# Shaping a nanobody against a CO dehydrogenase flavoprotein domain

The target is a CO dehydrogenase flavoprotein C-terminal domain-containing protein from Actinomycetes, and the sequence here may be just one domain of it. The site spans two strands, one face of a helix and a few loop residues. Every structure and outcome below comes from computer prediction, and none from measurement at the bench.

Target sequence: MRDRQSYQFALASAAVALDIVAGTIRGARVAVGGVATVPWRLPAVERELQGRPIDAGLFRRAGELSVAGAQPLRENGFKVELLQRTVERQLATVAAMP

Starting nanobody: QVQLQESGGGLVQAGGSLRLSCAASGSISSIRKMGWYRQAPGKEREFVAGIDRSGGTNYADSVKGRFTISRDNAKNTVYLQMNSLKPEDTAVYYCAVSTFLYLGFDFWEPEDMNYWGQGTQVTVSS

Modelled complex:
């Protein structure tokens, strides 16, 4: 009804970067937040990825870690799940880039 | 591993020009973007100019119109042409590269670069 759903999707965003050498993640950058200039870096997620081989289960766990400690309210529970899945999906996409 | 060697720094009078070079060696096929950063005494390292794999360029506001980044792929070398130099451009200039594959919004923060040169001093006298 209001255009809050499209704004809410923009606020549930992630940026990921992987340094991959011979199938192993040598470094990771993971941040979440809106399109504003202050994304929230997630060092715990970065540490979980570092030193590990590329793996779909690892990316799922990274998604889960990215929202750990979030308190989903009734109104924003879908944002937490959307963010978790976005992190997982973007990691898989980046890992498959040529 | 990527190794970076800067050259071209020196002393120049205000209004003058310098051209910095950064030659990359080692695992150069993994380089995704290259940039120049600078650090003046007592200040934090700041972004100056960058070029990505597609040739897209980015500049800090303080250097737009005066500095130009370019790349010579045959020599694996990136250049920073610095014109109309001012005393406030005085700093140690660092070449840096990132081998990260990235998706989503992008930042040119120093922490996003994983290989650094040792730096070259640029001094602009008035």
């Amino acid at each position: 009804m209001r255009d809050r759903q499209s704004y809410q999707f923009a606020l549930a965003s992630a940026a990921v970067a992987l340094d991959i050498v011979a199938g192993t993640i040598r470094g990771a950058r993971v941040a979440v937040g809106g399109v504003a200039t202050v994304p929230w870096r997630l060092p715990a997620v970065e540490r979980e990825l570092q030193g590990r081989p590329i793996d779909a289960g690892l990316f799922r766990r990274a998604g889960e870690l990215s929202v750990a400690g979030a308190q989903p309210l009734r109104e924003n529970g879908f944002k937490v799940e959307l963010l978790q899945r976005t992190v997982e999906r973007q990691l898989a996409t980046v890992a498959a880039m040529p | 591993q990527v190794q970076l060697q800067e050259s071209g720094g020196g002393l120049v009078q205000a209004g003058g020009s310098l051209r910095l070079s950064c030659a990359a060696s080692g695992s150069i096929s993994s380089i995704r973007k290259m940039g120049w950063y600078r650090q003046a005494p007592g200040k934090e390292r700041e972004f100056v100019a960058g070029i990505d794999r597609s040739g897209g360029t980015n500049y800090a506001d303080s250097v737009k119109g005066r500095f130009t980044i370019s790349r010579d792929n045959a020599k694996n070398t990136v250049y920073l042409q610095m014109n109309s130099l001012k005393p406030e451009d005085t700093a140690v200039y660092y070449c840096a590269v990132s081998t990260f594959l990235y998706l989503g919004f992008d930042f040119w923060e120093p922490e996003d670069m994983n290989y650094w040169g040792q730096g070259t001093q640029v001094t602009v006298s008035s």

The nanobody binds in the model mostly through its CDR3 loop, where L101 and L103 form backbone hydrogen bonds with target L18 and V16. Each trial makes one or more mutations in the parent sequence, meaning the best nanobody so far.

## 1. What does T99L do?

T99 in CDR3 makes a hydrogen bond to target D19. Replacing it with leucine brings a large predicted loss, and the nanobody can no longer be placed reliably. Leucine has no hydroxyl, so it probably leaves the aspartate facing a greasy group in place of a polar partner.

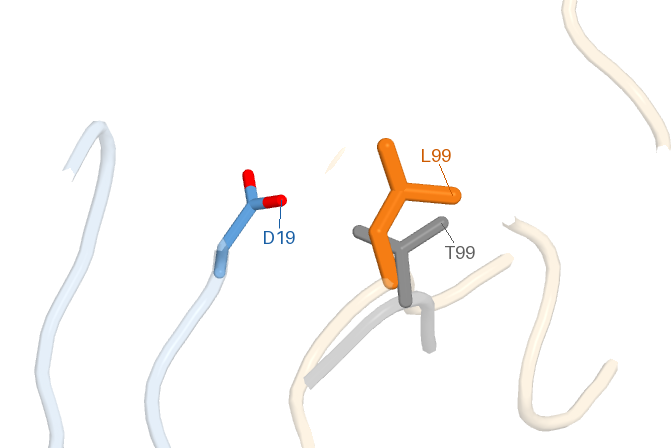
T99L beside target D19, with the old side chain in gray, the new one in orange and target residues in blue. Dashes in these pictures mark polar contacts in a single prediction; the text follows the consensus of the predictions, so the two can differ.

## 2. How does L101F fare?

Besides pairing with the L18 backbone, the nanobody's L101 rests against target M97. Phenylalanine here is a predicted loss. It keeps both contacts and also reaches target P98, so the contacts alone don't explain the drop.

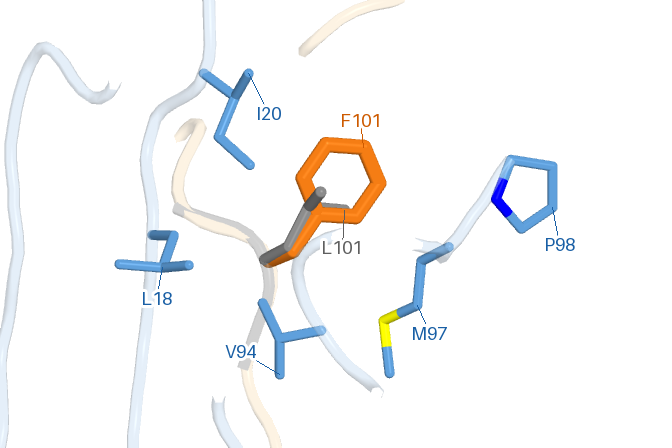
L101F among target L18, I20, V94, M97 and P98.

## 3. What follows from F105M?

The ring of CDR3's F105 lies against target A14, A15, A31 and P39. With methionine, the prediction is about the same. Only the P39 contact remains, while nanobody F107 picks up target R29, which may compensate.

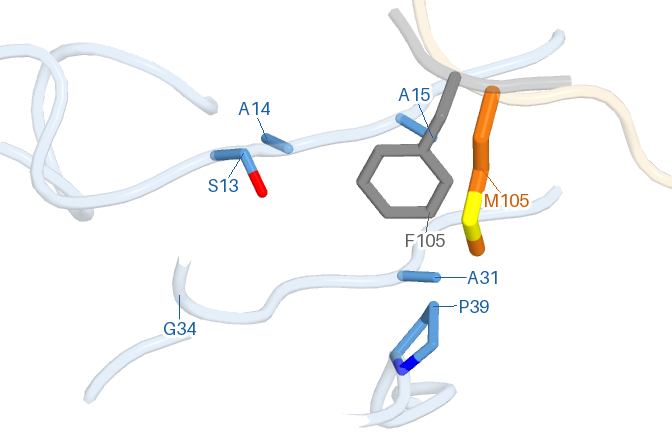
F105M near target A14, A15, A31 and P39.

## 4. What happens with F107W?

F107, further along CDR3, touches target P39. Tryptophan leaves the prediction essentially level. The larger ring spreads over target A15, V16, R29, V30 and A31, a reminder that touching more residues need not improve a design.

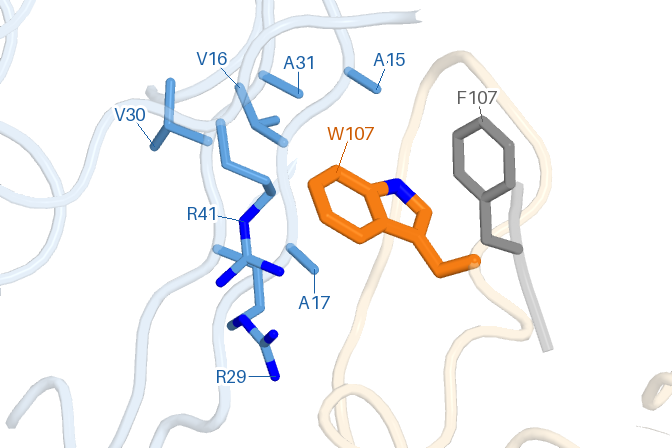
F107W with target A15, V16, R29, V30 and A31.

## 5. What is the effect of F100L?

The nanobody's F100 bridges both target strands, covering A17, L18, D19, G27, A28 and R29. The predicted loss with leucine is large, and no dependable binding arrangement emerges. A broad, flat ring likely covers this surface in a way that a smaller, branched side chain cannot.

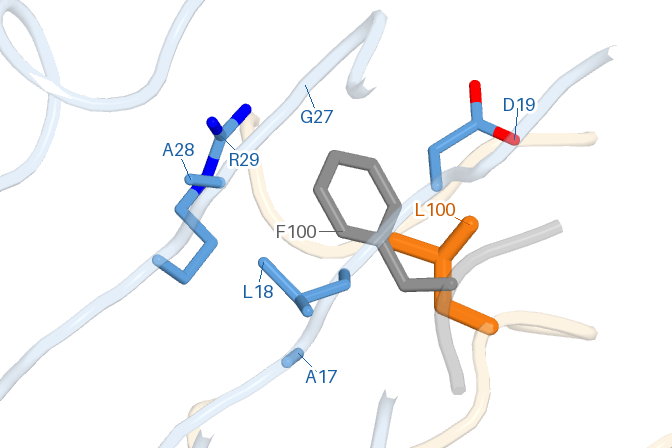
F100L over target A17 to D19 and G27 to R29.

## 6. How do F100L, L101I and F105Y fare together?

These mutations alter the ring across the strands, the leucine beside target M97 and the ring near target A15. Together they give a large predicted loss, with the nanobody's position uncertain. F100L did as much alone, so this says little about the other two.

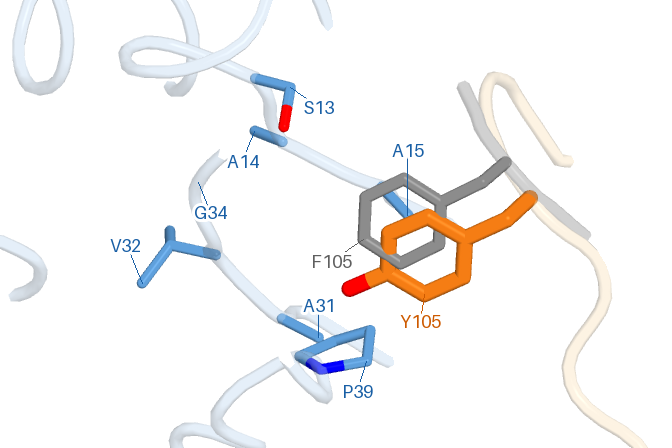
F105Y near target A14, A15, A31 and P39.

## 7. What does F105V do?

Valine replaces the nanobody ring that covers target A14, A15, A31 and P39. The result is neither a predicted gain nor a loss. Valine only grazes A15, and nanobody F107 again gains target R29, suggesting that the ring at 105 is dispensable.

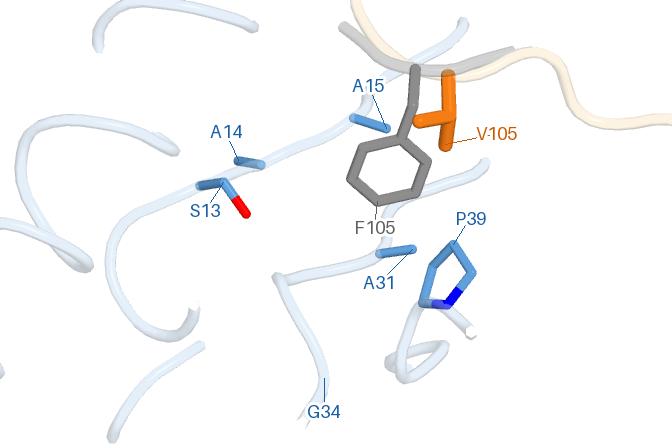
F105V with target A14, A15, A31 and P39.

## 8. What comes of L101D?

This mutation puts aspartate in place of the leucine that pairs with target L18 and leans on M97. A large predicted loss follows, with no trustworthy model of the complex. The likely cost is taking a charge out of water and setting it among hydrophobic side chains.

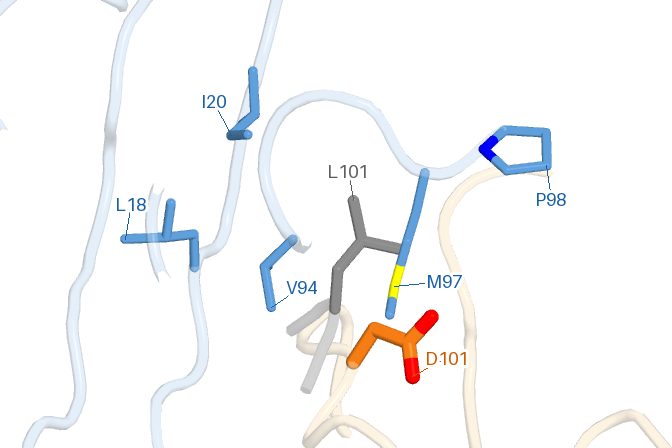
L101D laid onto the parent sequence's pose, near target L18, I20, V94 and M97.

## 9. What about Y102L, G104V and E111S?

In CDR3, Y102 touches target A17, G104 skims A14, A15 and Q90, and the E111 backbone hydrogen-bonds to R29. Changing all three produces a large predicted loss and leaves the binding mode unresolved. Valine may crowd the interface or disfavor a bend that glycine allows, but the three effects can't be separated.

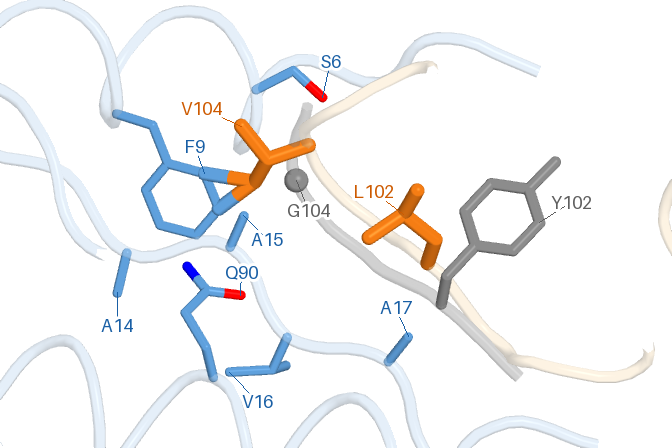
Y102L and G104V near target A14, A15, A17 and Q90.

## 10. What do S30R, L101I and F105A do together?

S30 in CDR1 has no consistent target contact, L101 sits against target M97, and F105 covers the patch around target A15. The combination is a predicted gain and becomes the parent sequence.

R30 forms a salt bridge with target D19. I101 keeps the backbone bond to L18 and touches both V94 and M97, while A105 only brushes A15. Elsewhere, nanobody F107 gains target R29 and L103 loses M97. The new charge pair and the isoleucine's fit against the helix are plausible causes, though neither is tested alone.

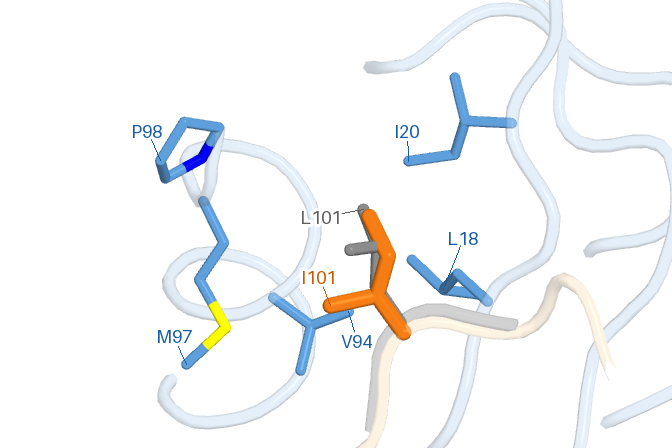
L101I among target L18, I20, V94, M97 and P98.

## 11. How does S54D fare?

S54 in CDR2 makes no lasting contact with the target. Aspartate barely moves the prediction and is not carried forward. It finds no partner either, which probably explains the result, although nanobody F107 loses touch with target V16.

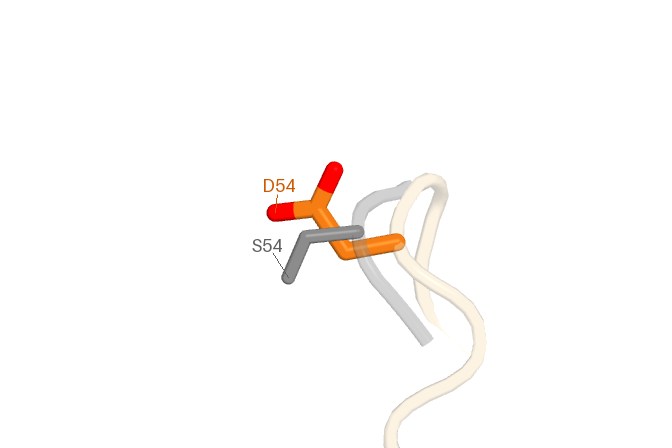
S54D, with no target residue close enough to draw.

## 12. What follows from I101F, L103Q and F107E?

In the parent sequence, I101 meets target V94 and M97, L103 meets Q90, T93 and V94, and F107 now covers A15, V16, A17, R29 and A31. This set comes out as a predicted loss.

Both backbone bonds survive, but F101 gives up V94, Q103 gives up T93, and E107 has no stable contact. Nanobody R32 also loses its hydrogen bond to the target's P98 backbone, and D112 its salt bridge to target R41. Reduced hydrophobic packing is a likely cause, though no single mutation can be blamed.

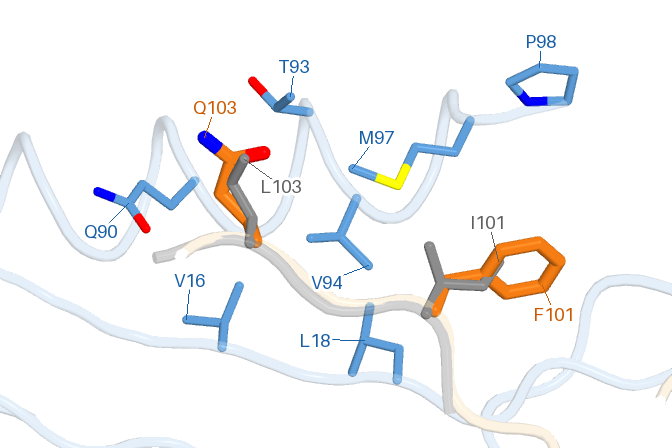
L103Q and I101F with target V16, L18, Q90, T93, V94 and M97.

## 13. What happens with F100Y, I101L and D112E?

Nanobody F100 spans the strands, I101 contacts target V94 and M97, and D112 pairs with target R29 and R41. The prediction holds roughly steady, so the parent sequence stays.

Y100 keeps all of the phenylalanine's contacts, supporting the idea that an aromatic ring is what matters there. L101 retains only its backbone bond, and E112 only the R29 bridge. Nanobody L103 loses its V16 bond and Q90 contact, and F107 loses V16, perhaps offset by R30 reaching target V21 and L103 regaining M97.

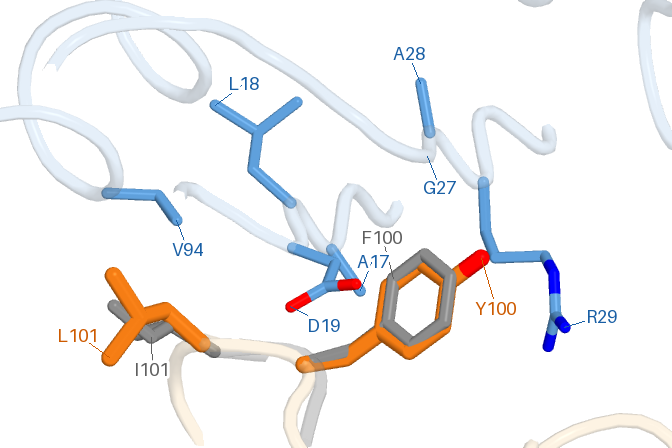
F100Y and I101L with target A17 to D19, G27 to R29 and V94.

## 14. What is the effect of N114H?

N114, late in CDR3, makes only glancing contact with target D19. Histidine yields a predicted gain and joins the parent sequence. Its ring settles against D19, and that closer fit seems to outweigh the loss of the salt bridge between nanobody D112 and target R41.

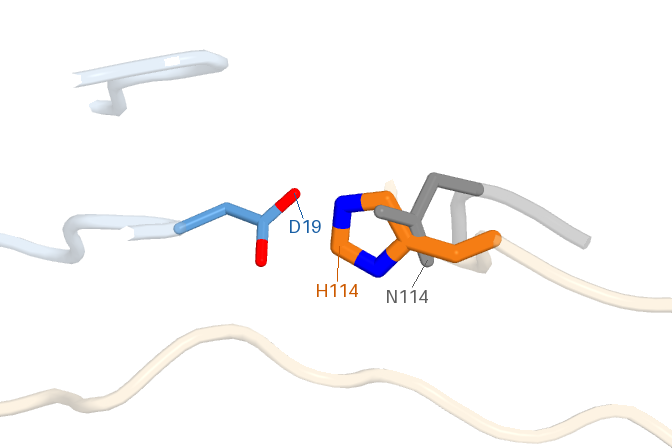
N114H beside target D19.

## 15. How do R53Y, L103I and F107R fare together?

R53 in CDR2 just reaches target P98, L103 lies along Q90, T93, V94 and M97, and F107 covers the strands. The outcome is a predicted loss. Y53 makes no regular contact and I103 keeps the leucine's partners, while R107 lands close to target R41. Trading ring packing for repulsion between positive charges is the likeliest cause, though it isn't isolated.

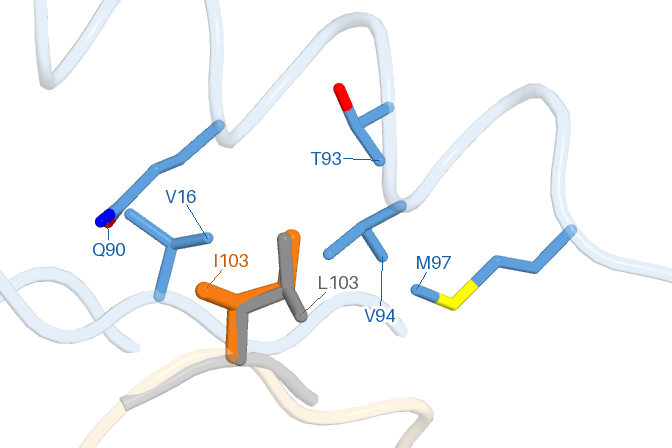
L103I with target V16, Q90, T93, V94 and M97.

## 16. What does Y102A do?

The nanobody's Y102 rests on target A17. Trimming it to alanine gives a predicted gain, and the mutation is kept. A102 still touches A17, and nanobody E111 gains a salt bridge to target R41. The ring appears unnecessary, and removing it may let the loop settle more favorably.

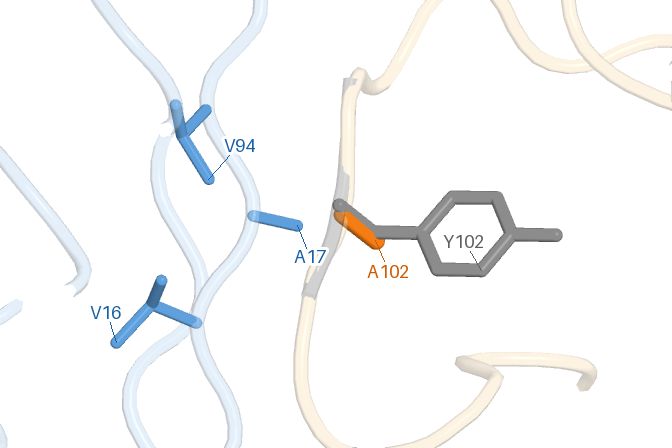
Y102A near target V16, A17 and V94.

## What this target wants from a binder

The best design carries S30R, L101I, Y102A, F105A and N114H. It shows a large predicted gain over the start, and its interface is modelled with confidence.

Final nanobody: QVQLQESGGGLVQAGGSLRLSCAASGSISRIRKMGWYRQAPGKEREFVAGIDRSGGTNYADSVKGRFTISRDNAKNTVYLQMNSLKPEDTAVYYCAVSTFIALGADFWEPEDMHYWGQGTQVTVSS

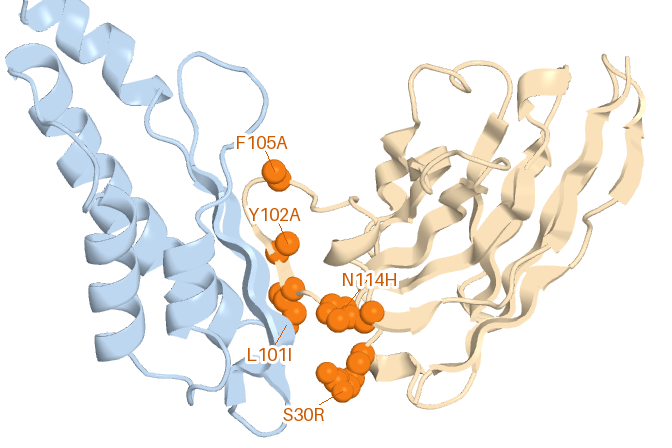
The final complex, with the target in pale blue, the nanobody in pale orange and the mutated side chains as orange spheres.

The predictions favor a CDR3 that pairs its backbone with target L18 and V16 through positions 101 and 103, with aliphatic side chains there facing V94 and M97. They favor aromatic rings over the strands: phenylalanine or tyrosine at nanobody position 100, and phenylalanine or tryptophan at 107. Alanine is enough at 102 and 105.

Around that core, the favored design surrounds target D19 with T99, R30 and H114, meets target R41 and R29 with the acidic E111 and D112, and hydrogen-bonds to the P98 backbone through R32. The predictions argue against leucine at 99 or 100, against aspartate or phenylalanine at 101 and, less certainly because other mutations came along, against either charge at 107.